Interviewer: The target is a Streptomyces SH3 domain-containing protein: MLSSVKRALTRRRRAATVAVTALLVTGAGLTFAPSASADAFRCPSGFGSDSQSMCAYVDITSGTLTVRSGPGTNYGSVGSLSDGTLVEVDCWDYGTSVNGYNIWTNLYSAGGNRWVSDYYLTTGRVQNFIRQC

The starting nanobody, numbered sequentially, is: QVQLQESGGGLVQPGGSLRLSCAASGSISRYDAVGWYRQAPGKQREPVAISTPKGATQYAEPVKGRFTISRDNAQNKVYLQMNSLKPEDTAVYYCWLFDARTVDESWGQGTQVTVSS

Predicted structure:
């Protein structure tokens, strides 16, 4: 599966919240949350910048995802995002490696300066869904 | 198709509070996002507050710190607590569900919120 590529590379993430999500598997009081989409998807109305805008979720095991001013850990923080946050994704580019994965995704913004490691997004093989910057 | 019905709108003075409720006819936990949109006269419908399956919440900038979304998946209800209301919050507020797989959105019929002295 295309979404499995990042998961194969990312299996070394901290597992703390994964242990808690085992409650979804045990079925007590059960809602099987739909899996967070493993691929990018079209944004809901009014959320994206236009009708073709692509969205994804932040997918992290603990803490927050650092938003940086460029495609790398050598760029300064401009914010943070919680697990499960819906974001508009604009374009991808190469940057510093995070857990062996060197693709970064620009989150749509007026300044164009909001970047995250694509390791932490449910974009699947992001090259299939959005352009390279 | 899940049906949505909003309640709790009304007329309130600036600085006041309202709590909007949304009752869904079926499960909301299967959706990729649930939330509230609003439409002021002459404007496009815009997102106000969104809750995602992992419990992340997101707010439009004009309402951050004043509005709080919550949900009850067991009772299939979505709520919007609106505090410190301003005249610019005047709009029809819509409950909303989003299914990313089909790119489908479900909408309630709306509830009017009017903030006026």
């Amino acid at each position: 599966m295309l979404s499995s590529v990042k998961r194969a590379l990312t299996r070394r993430r901290r597992a703390a919240t994964v242990a808690v999500t085992a409650l979804l598997v045990t079925g007590a009081g059960l809602t099987f949350a739909p899996s967070a989409s493993a691929d990018a998807f079209r944004c809901p109305s009014g959320f994206g910048s236009d009708s073709q805008s692509m969205c994804a979720y932040v997918d992290i095991t603990s803490g927050t995802l650092t938003v940086r001013s460029g495609p790398g850990t050598n760029y300064g923080s401009v914010g943070s995002l919680s697990d499960g946050t819906l974001v508009e994704v604009d374009c991808w580019d190469y940057g510093t490696s995070v857990n062996g994965y060197n693709i970064w995704t620009n989150l749509y913004s007026a300044g164009g300066n909001r970047w995250v490691s694509d390791y932490y997004l449910t974009t699947g093989r992001v090259q299939n869904f959005i352009r390279q910057c | 198709q899940v049906q949505l019905q909003e309640s709790g709108g009304g007329l309130v003075q600036p600085g006041g509070s309202l709590r909007l409720s949304c009752a869904a006819s079926g499960s909301i936990s299967r959706y990729d996002a649930v939330g509230w949109y609003r439409q002021a006269p002459g404007k496009q419908r815009e997102p106000v507050a969104i809750s995602t399956p992992k419990g992340a919440t997101q707010y439009a900038e004009p309402v951050k710190g004043r509005f709080t979304i919550s949900r009850d998946n067991a009772q299939n209800k979505v709520y919007l607590q609106m505090n410190s209301l301003k005249p610019e919050d005047t709009a029809v507020y819509y409950c909303w569900l989003f299914d990313a797989r089909t790119v489908d959105e479900s909408w309630g019929q709306g509830t009017q919120v009017t903030v006026s002295s």

Designer: Every structure and binding outcome here is predicted, and none is measured.

Interviewer: Is the Val103Asn variant predicted to bind worse than the starting nanobody?

Designer: No, better, so it becomes the working design. In CDR3, valine grazes target Arg42, while asparagine grazes both Arg42 and Cys43, and the pose shifts. A polar amide may suit this loop's backbone, but such light contacts explain little.

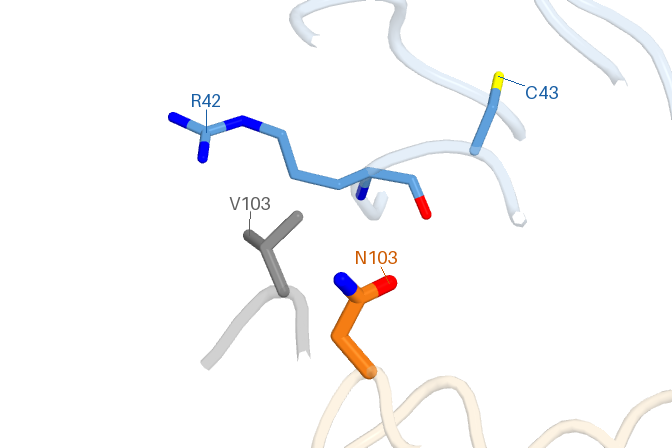
Val103Asn near target Arg42 and Cys43, with the old side chain gray, the new one orange and target residues blue. Here and below, any dashes link polar atoms that lie close in one sampled model; the discussion ignores those that don't recur across predictions.

Interviewer: Is the variant with Ala56Arg, Trp96Leu, Arg101Val and Glu105Val predicted to be the better binder?

Designer: No, far worse, with no reliable placement on the target. Previously, CDR2's Ala56 sits against target Gly84, while in CDR3 Trp96 rests on target Pro44 and Glu105 hydrogen-bonds to target Ser45. Valine cannot make glutamate's side-chain bonds, but no single swap can be blamed.

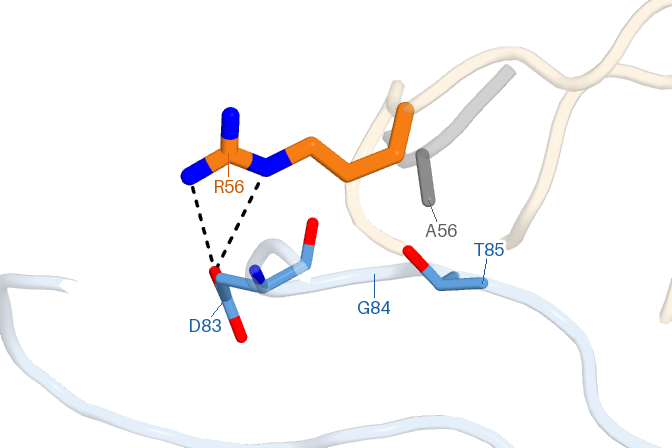
Ala56Arg beside target Asp83, Gly84 and Thr85.

Interviewer: True or false: with Thr52Val, predicted binding falls below the working design's.

Designer: True, far below, and the pose becomes uncertain. This CDR2 threonine leans on target Tyr57 and hydrogen-bonds to the backbone of target Gly84. Valine is similar in size but lacks the hydroxyl, suggesting that this bond matters.

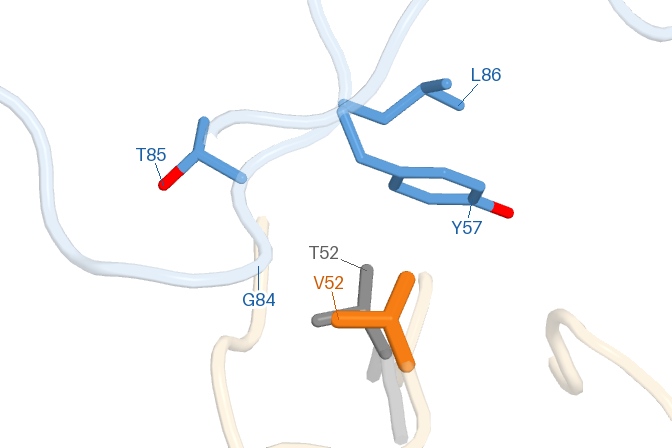
Thr52Val beside target Tyr57 and Gly84.

Interviewer: Should I expect Ile50Met to leave binding intact, or change it?

Designer: Expect a change for the worse. In the working design, this CDR2 isoleucine touches target Leu86. Methionine reaches target Phe47 too, so the contacts don't explain the decline; its flexibility may carry a cost.

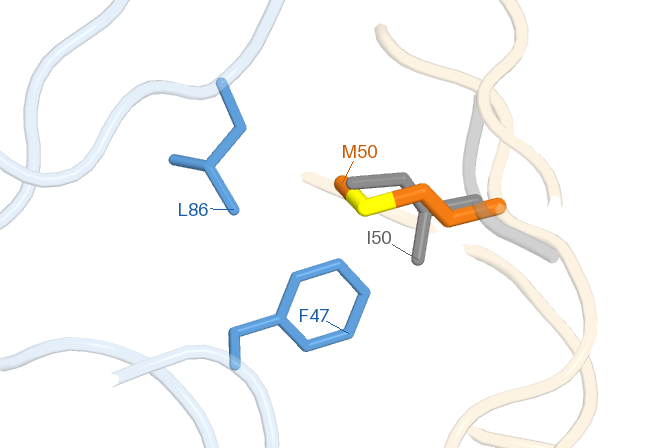
Ile50Met with target Phe47 and Leu86.

Interviewer: Classify the predicted effect of Ala56Pro on affinity: enhancing, neutral or detrimental?

Designer: Strongly detrimental. Alanine lies against target Gly84, whereas proline meets target Ser82. The binder's Gln58 loses contact with target Thr85, although its Asn103 gains a hydrogen bond to target Arg42's backbone. Proline's rigid ring may distort CDR2.

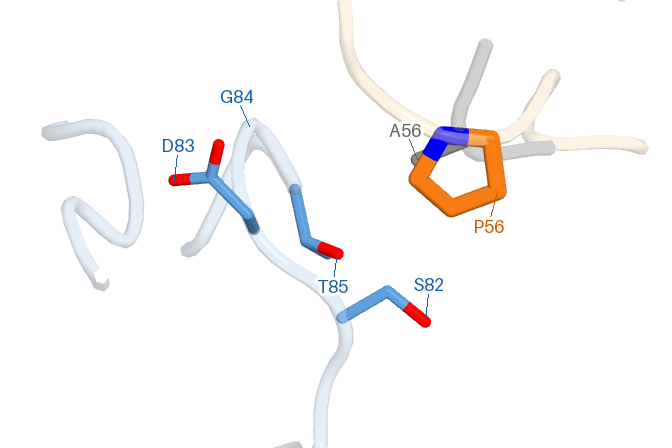
Ala56Pro alongside target Ser82 through Thr85.

Interviewer: Is the variant with Lys54Asn, Ala100Leu, Arg101Val and Glu105Leu predicted to bind worse than the working design?

Designer: Yes, far worse, and no convincing complex emerges. It gives up CDR2's Lys54 salt bridges to target Asp59 and Asp83, removes the glutamate bonded to target Ser45, and enlarges a CDR3 alanine against target Phe41. Any of these could contribute.

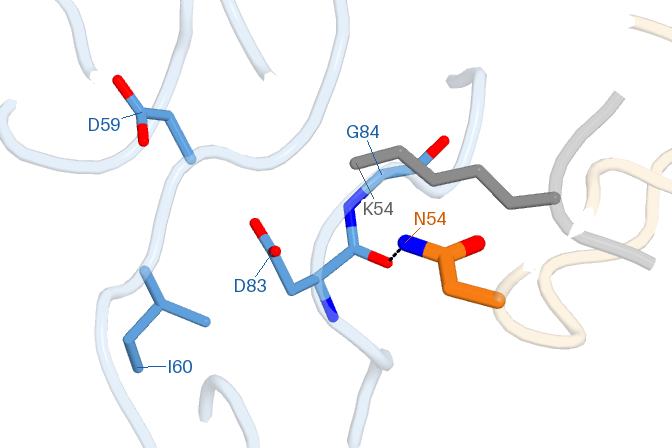
Lys54Asn near target Asp59 and Asp83.

Interviewer: Is the Ile50Val variant predicted to be the better binder?

Designer: No, worse. Isoleucine reaches target Leu86, but valine, one carbon smaller, keeps no consistent contact. It is probably too short for this hydrophobic patch.

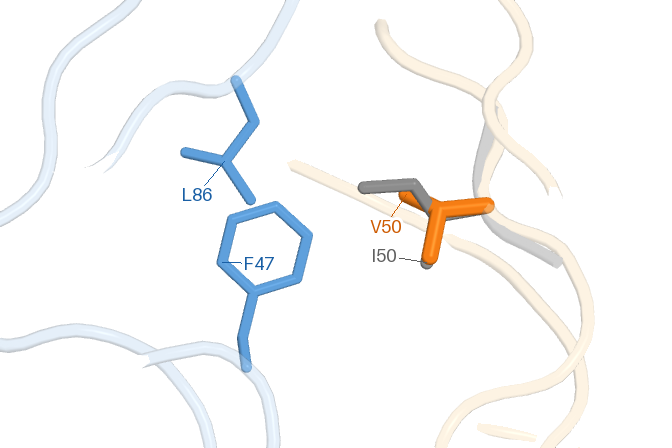
Ile50Val with target Phe47 and Leu86.

Interviewer: True or false: with Arg30Asn, Asp32Pro, Thr52Val and Trp96Phe, predicted binding falls below the working design's.

Designer: True, by a wide margin, with no dependable pose. CDR1's Asp32 makes a backbone hydrogen bond to target Tyr57, which proline could disrupt, and the ring facing target Pro44 shrinks. Thr52Val is already damaging alone, so the other swaps' effects remain unclear.

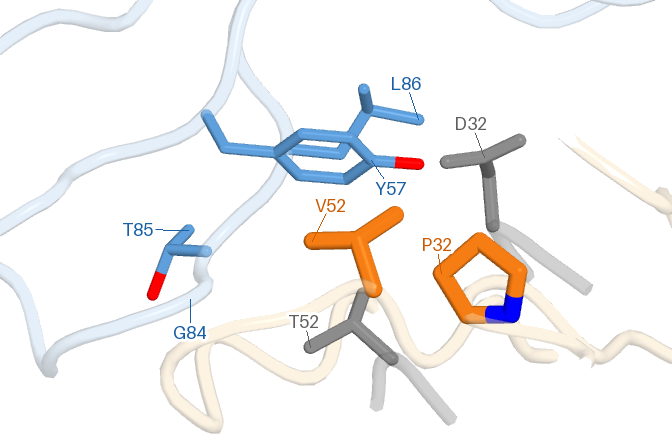
Thr52Val and Asp32Pro laid onto the earlier pose, near target Tyr57 and Gly84.

Interviewer: Should I expect Asp32Thr, Ile50Ala, Phe98Tyr and Arg101Tyr to leave binding intact, or change it?

Designer: Expect a large change for the worse, leaving the placement unresolved. Alanine is shorter even than the valine that misses target Leu86, and tyrosine adds a hydroxyl where CDR3's Phe98 meets target Phe41 and Pro44. Both are plausible causes, but neither is isolated.

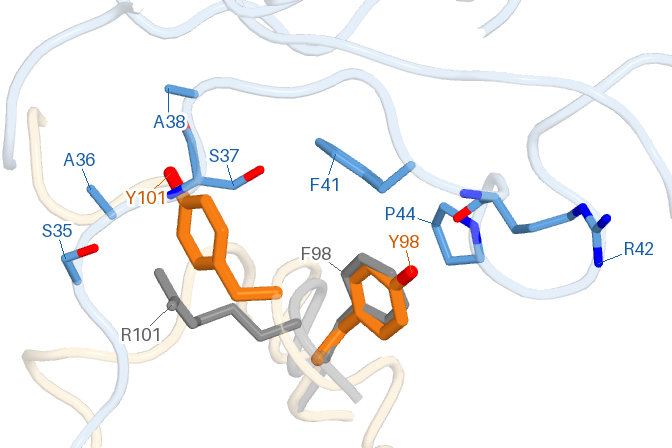
Arg101Tyr and Phe98Tyr laid onto the earlier pose, near target Ala36, Phe41 and Pro44.

Interviewer: Classify Arg30Gly, Ala33Asp, Ile50Leu and Asp104Glu together: enhancing, neutral or detrimental for predicted affinity?

Designer: Enhancing, and all four join Val103Asn in the working design. In CDR1, Ala33 only brushes target Tyr57, while aspartate presses against it and forms a hydrogen bond. Leu50 spans target Phe47 and Leu86. Binder positions 30 and 104 make no lasting contact before or after.

The pose also shifts. The binder's Ala100 reaches target Tyr57 and its Asn103 bonds to target Arg42's backbone, while its Asp32 loses the Tyr57 bond and its Glu105 leaves target Pro44. Asp33 and Leu50 look like contributors, but the credit belongs to the set.

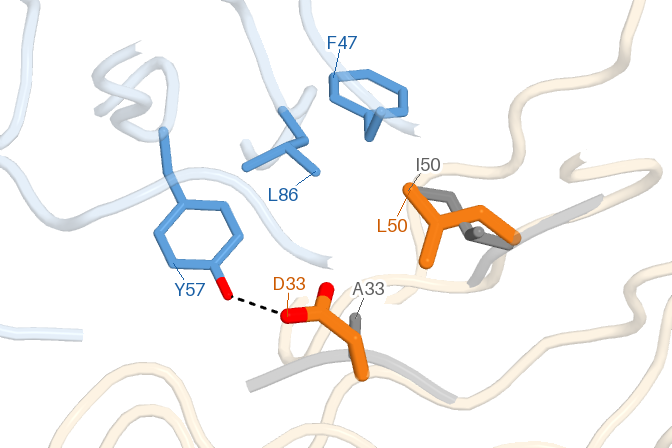
Ile50Leu and Ala33Asp with target Phe47, Tyr57 and Leu86.

Interviewer: Is the Leu50Phe variant predicted to bind worse than this new working design?

Designer: Yes, far worse, without a trustworthy pose. Leucine fits against target Phe47 and Leu86. Phenylalanine is hydrophobic too, but its rigid ring is probably too bulky there.

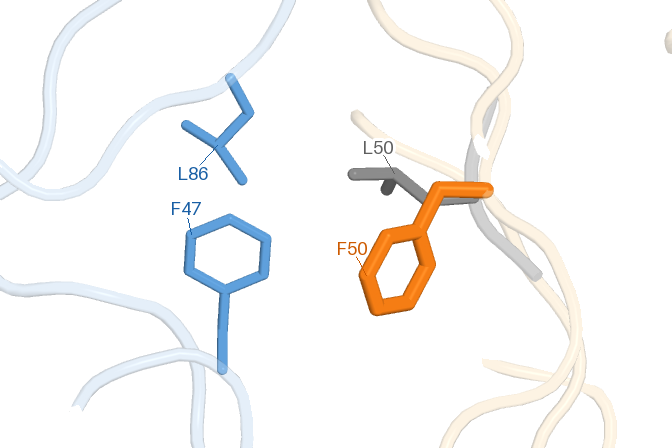
Leu50Phe with target Phe47 and Leu86.

Interviewer: Is the variant with Gln58Val, Trp96Val, Phe98Leu and Asn103Ser predicted to be the better binder?

Designer: No, far worse, and it cannot be placed reliably. CDR2's Gln58 lies along target Thr85 and Leu86, bonding to the latter's backbone, which valine's side chain cannot do. Both aromatic residues against target Pro44 also go, as does the amide by target Arg42, so the cause may be shared.

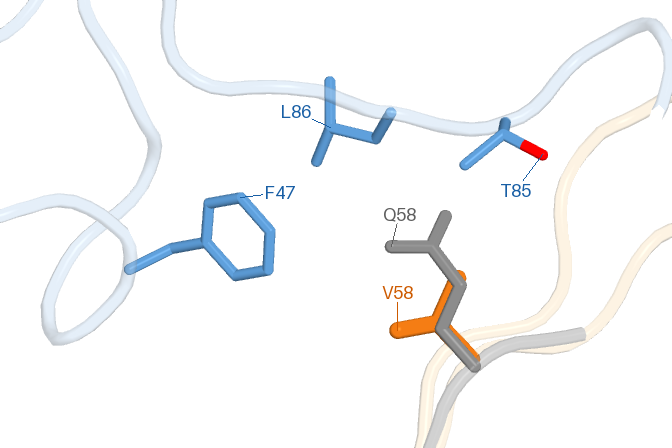
Gln58Val laid onto the earlier pose, near target Phe47, Thr85 and Leu86.

Interviewer: True or false: with Ala100Ser, predicted binding falls below the working design's.

Designer: False; it is predicted to bind about as well. Both residues touch target Phe41 and Tyr57, and the hydroxyl brings no evident benefit. The working design keeps alanine.

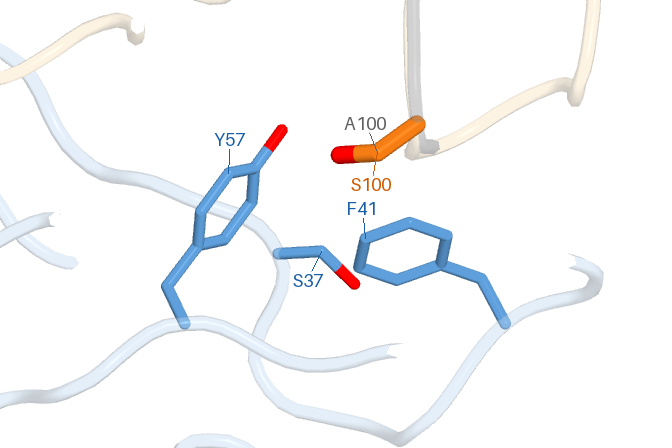
Ala100Ser near target Phe41 and Tyr57, with the old binder laid onto the new pose.

Interviewer: Should I expect Tyr31Lys, Leu50Phe, Ala56Met and Asn103His to leave binding intact, or change it?

Designer: Expect much weaker binding, with no clear docking arrangement. Leu50Phe, harmful alone, may be enough. Methionine might also crowd target Gly84, and histidine might lose the bond to target Arg42. CDR1's Tyr31 has no stable contact to lose.

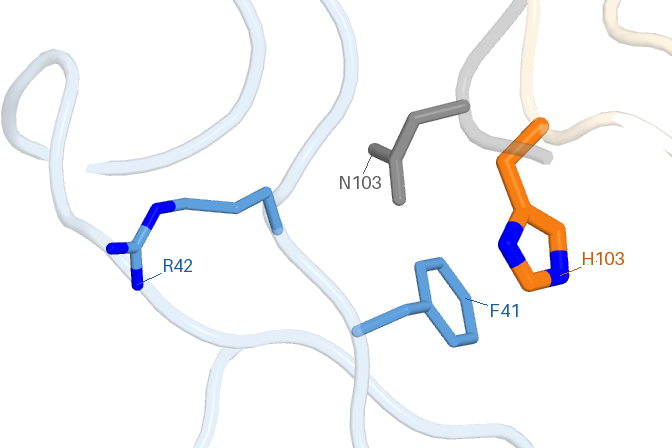
Asn103His laid onto the earlier pose, near target Phe41 and Arg42.

Interviewer: Classify Asp33Asn, Leu50Phe, Pro53Val and Phe98Leu together: enhancing, neutral or detrimental for predicted affinity?

Designer: Strongly detrimental, leaving the pose in doubt. The swaps replace binder Asp33 and Pro53, both against target Tyr57, and the ring against target Phe41 and Pro44. With Leu50Phe present again, those three changes cannot be judged separately.

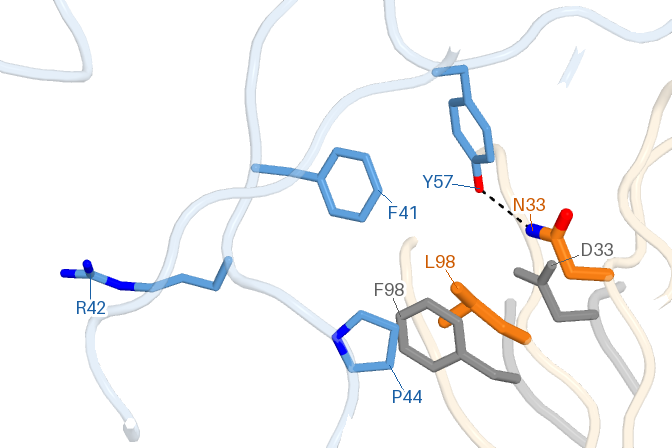
Phe98Leu and Asp33Asn with target Phe41, Pro44 and Tyr57.

Interviewer: Which design is best overall?

Designer: The one carrying Arg30Gly, Ala33Asp, Ile50Leu, Val103Asn and Asp104Glu, predicted to bind far better than the start, with a confidently modelled interface: QVQLQESGGGLVQPGGSLRLSCAASGSISGYDDVGWYRQAPGKQREPVALSTPKGATQYAEPVKGRFTISRDNAQNKVYLQMNSLKPEDTAVYYCWLFDARTNEESWGQGTQVTVSS

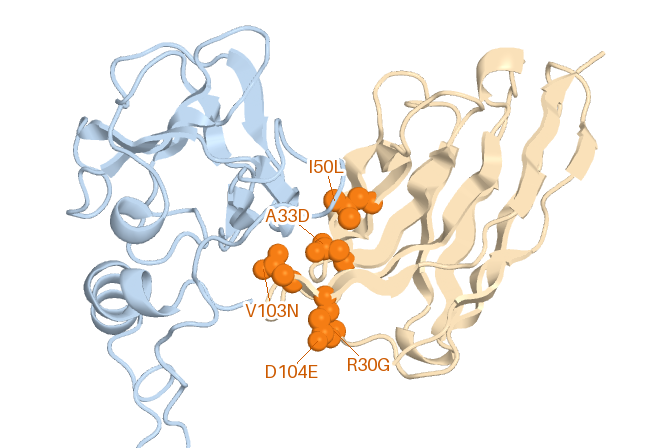
The final complex, with the target pale blue, the binder pale orange and the changed side chains as orange spheres.

Interviewer: What does this target want from a binder?

Designer: Single swaps show the predictions favoring a medium, branched hydrophobic residue at binder position 50, threonine's hydroxyl at 52, alanine over proline at 56, and asparagine over valine at 103. Position 100 accepts alanine or serine.

Less directly, contacts and grouped swaps favor Asp33 against target Tyr57, a positive Lys54 by target Asp59 and Asp83, and aromatics at 96 and 98 over target Pro44. Hydrogen bonds also run from binder Gln58 to target Leu86, and from binder Glu105 and the untested framework Tyr37 to target Ser45.

The predictions disfavor valine, methionine and especially phenylalanine at 50, and caution against trading hydrogen-bonding side chains for purely hydrophobic ones.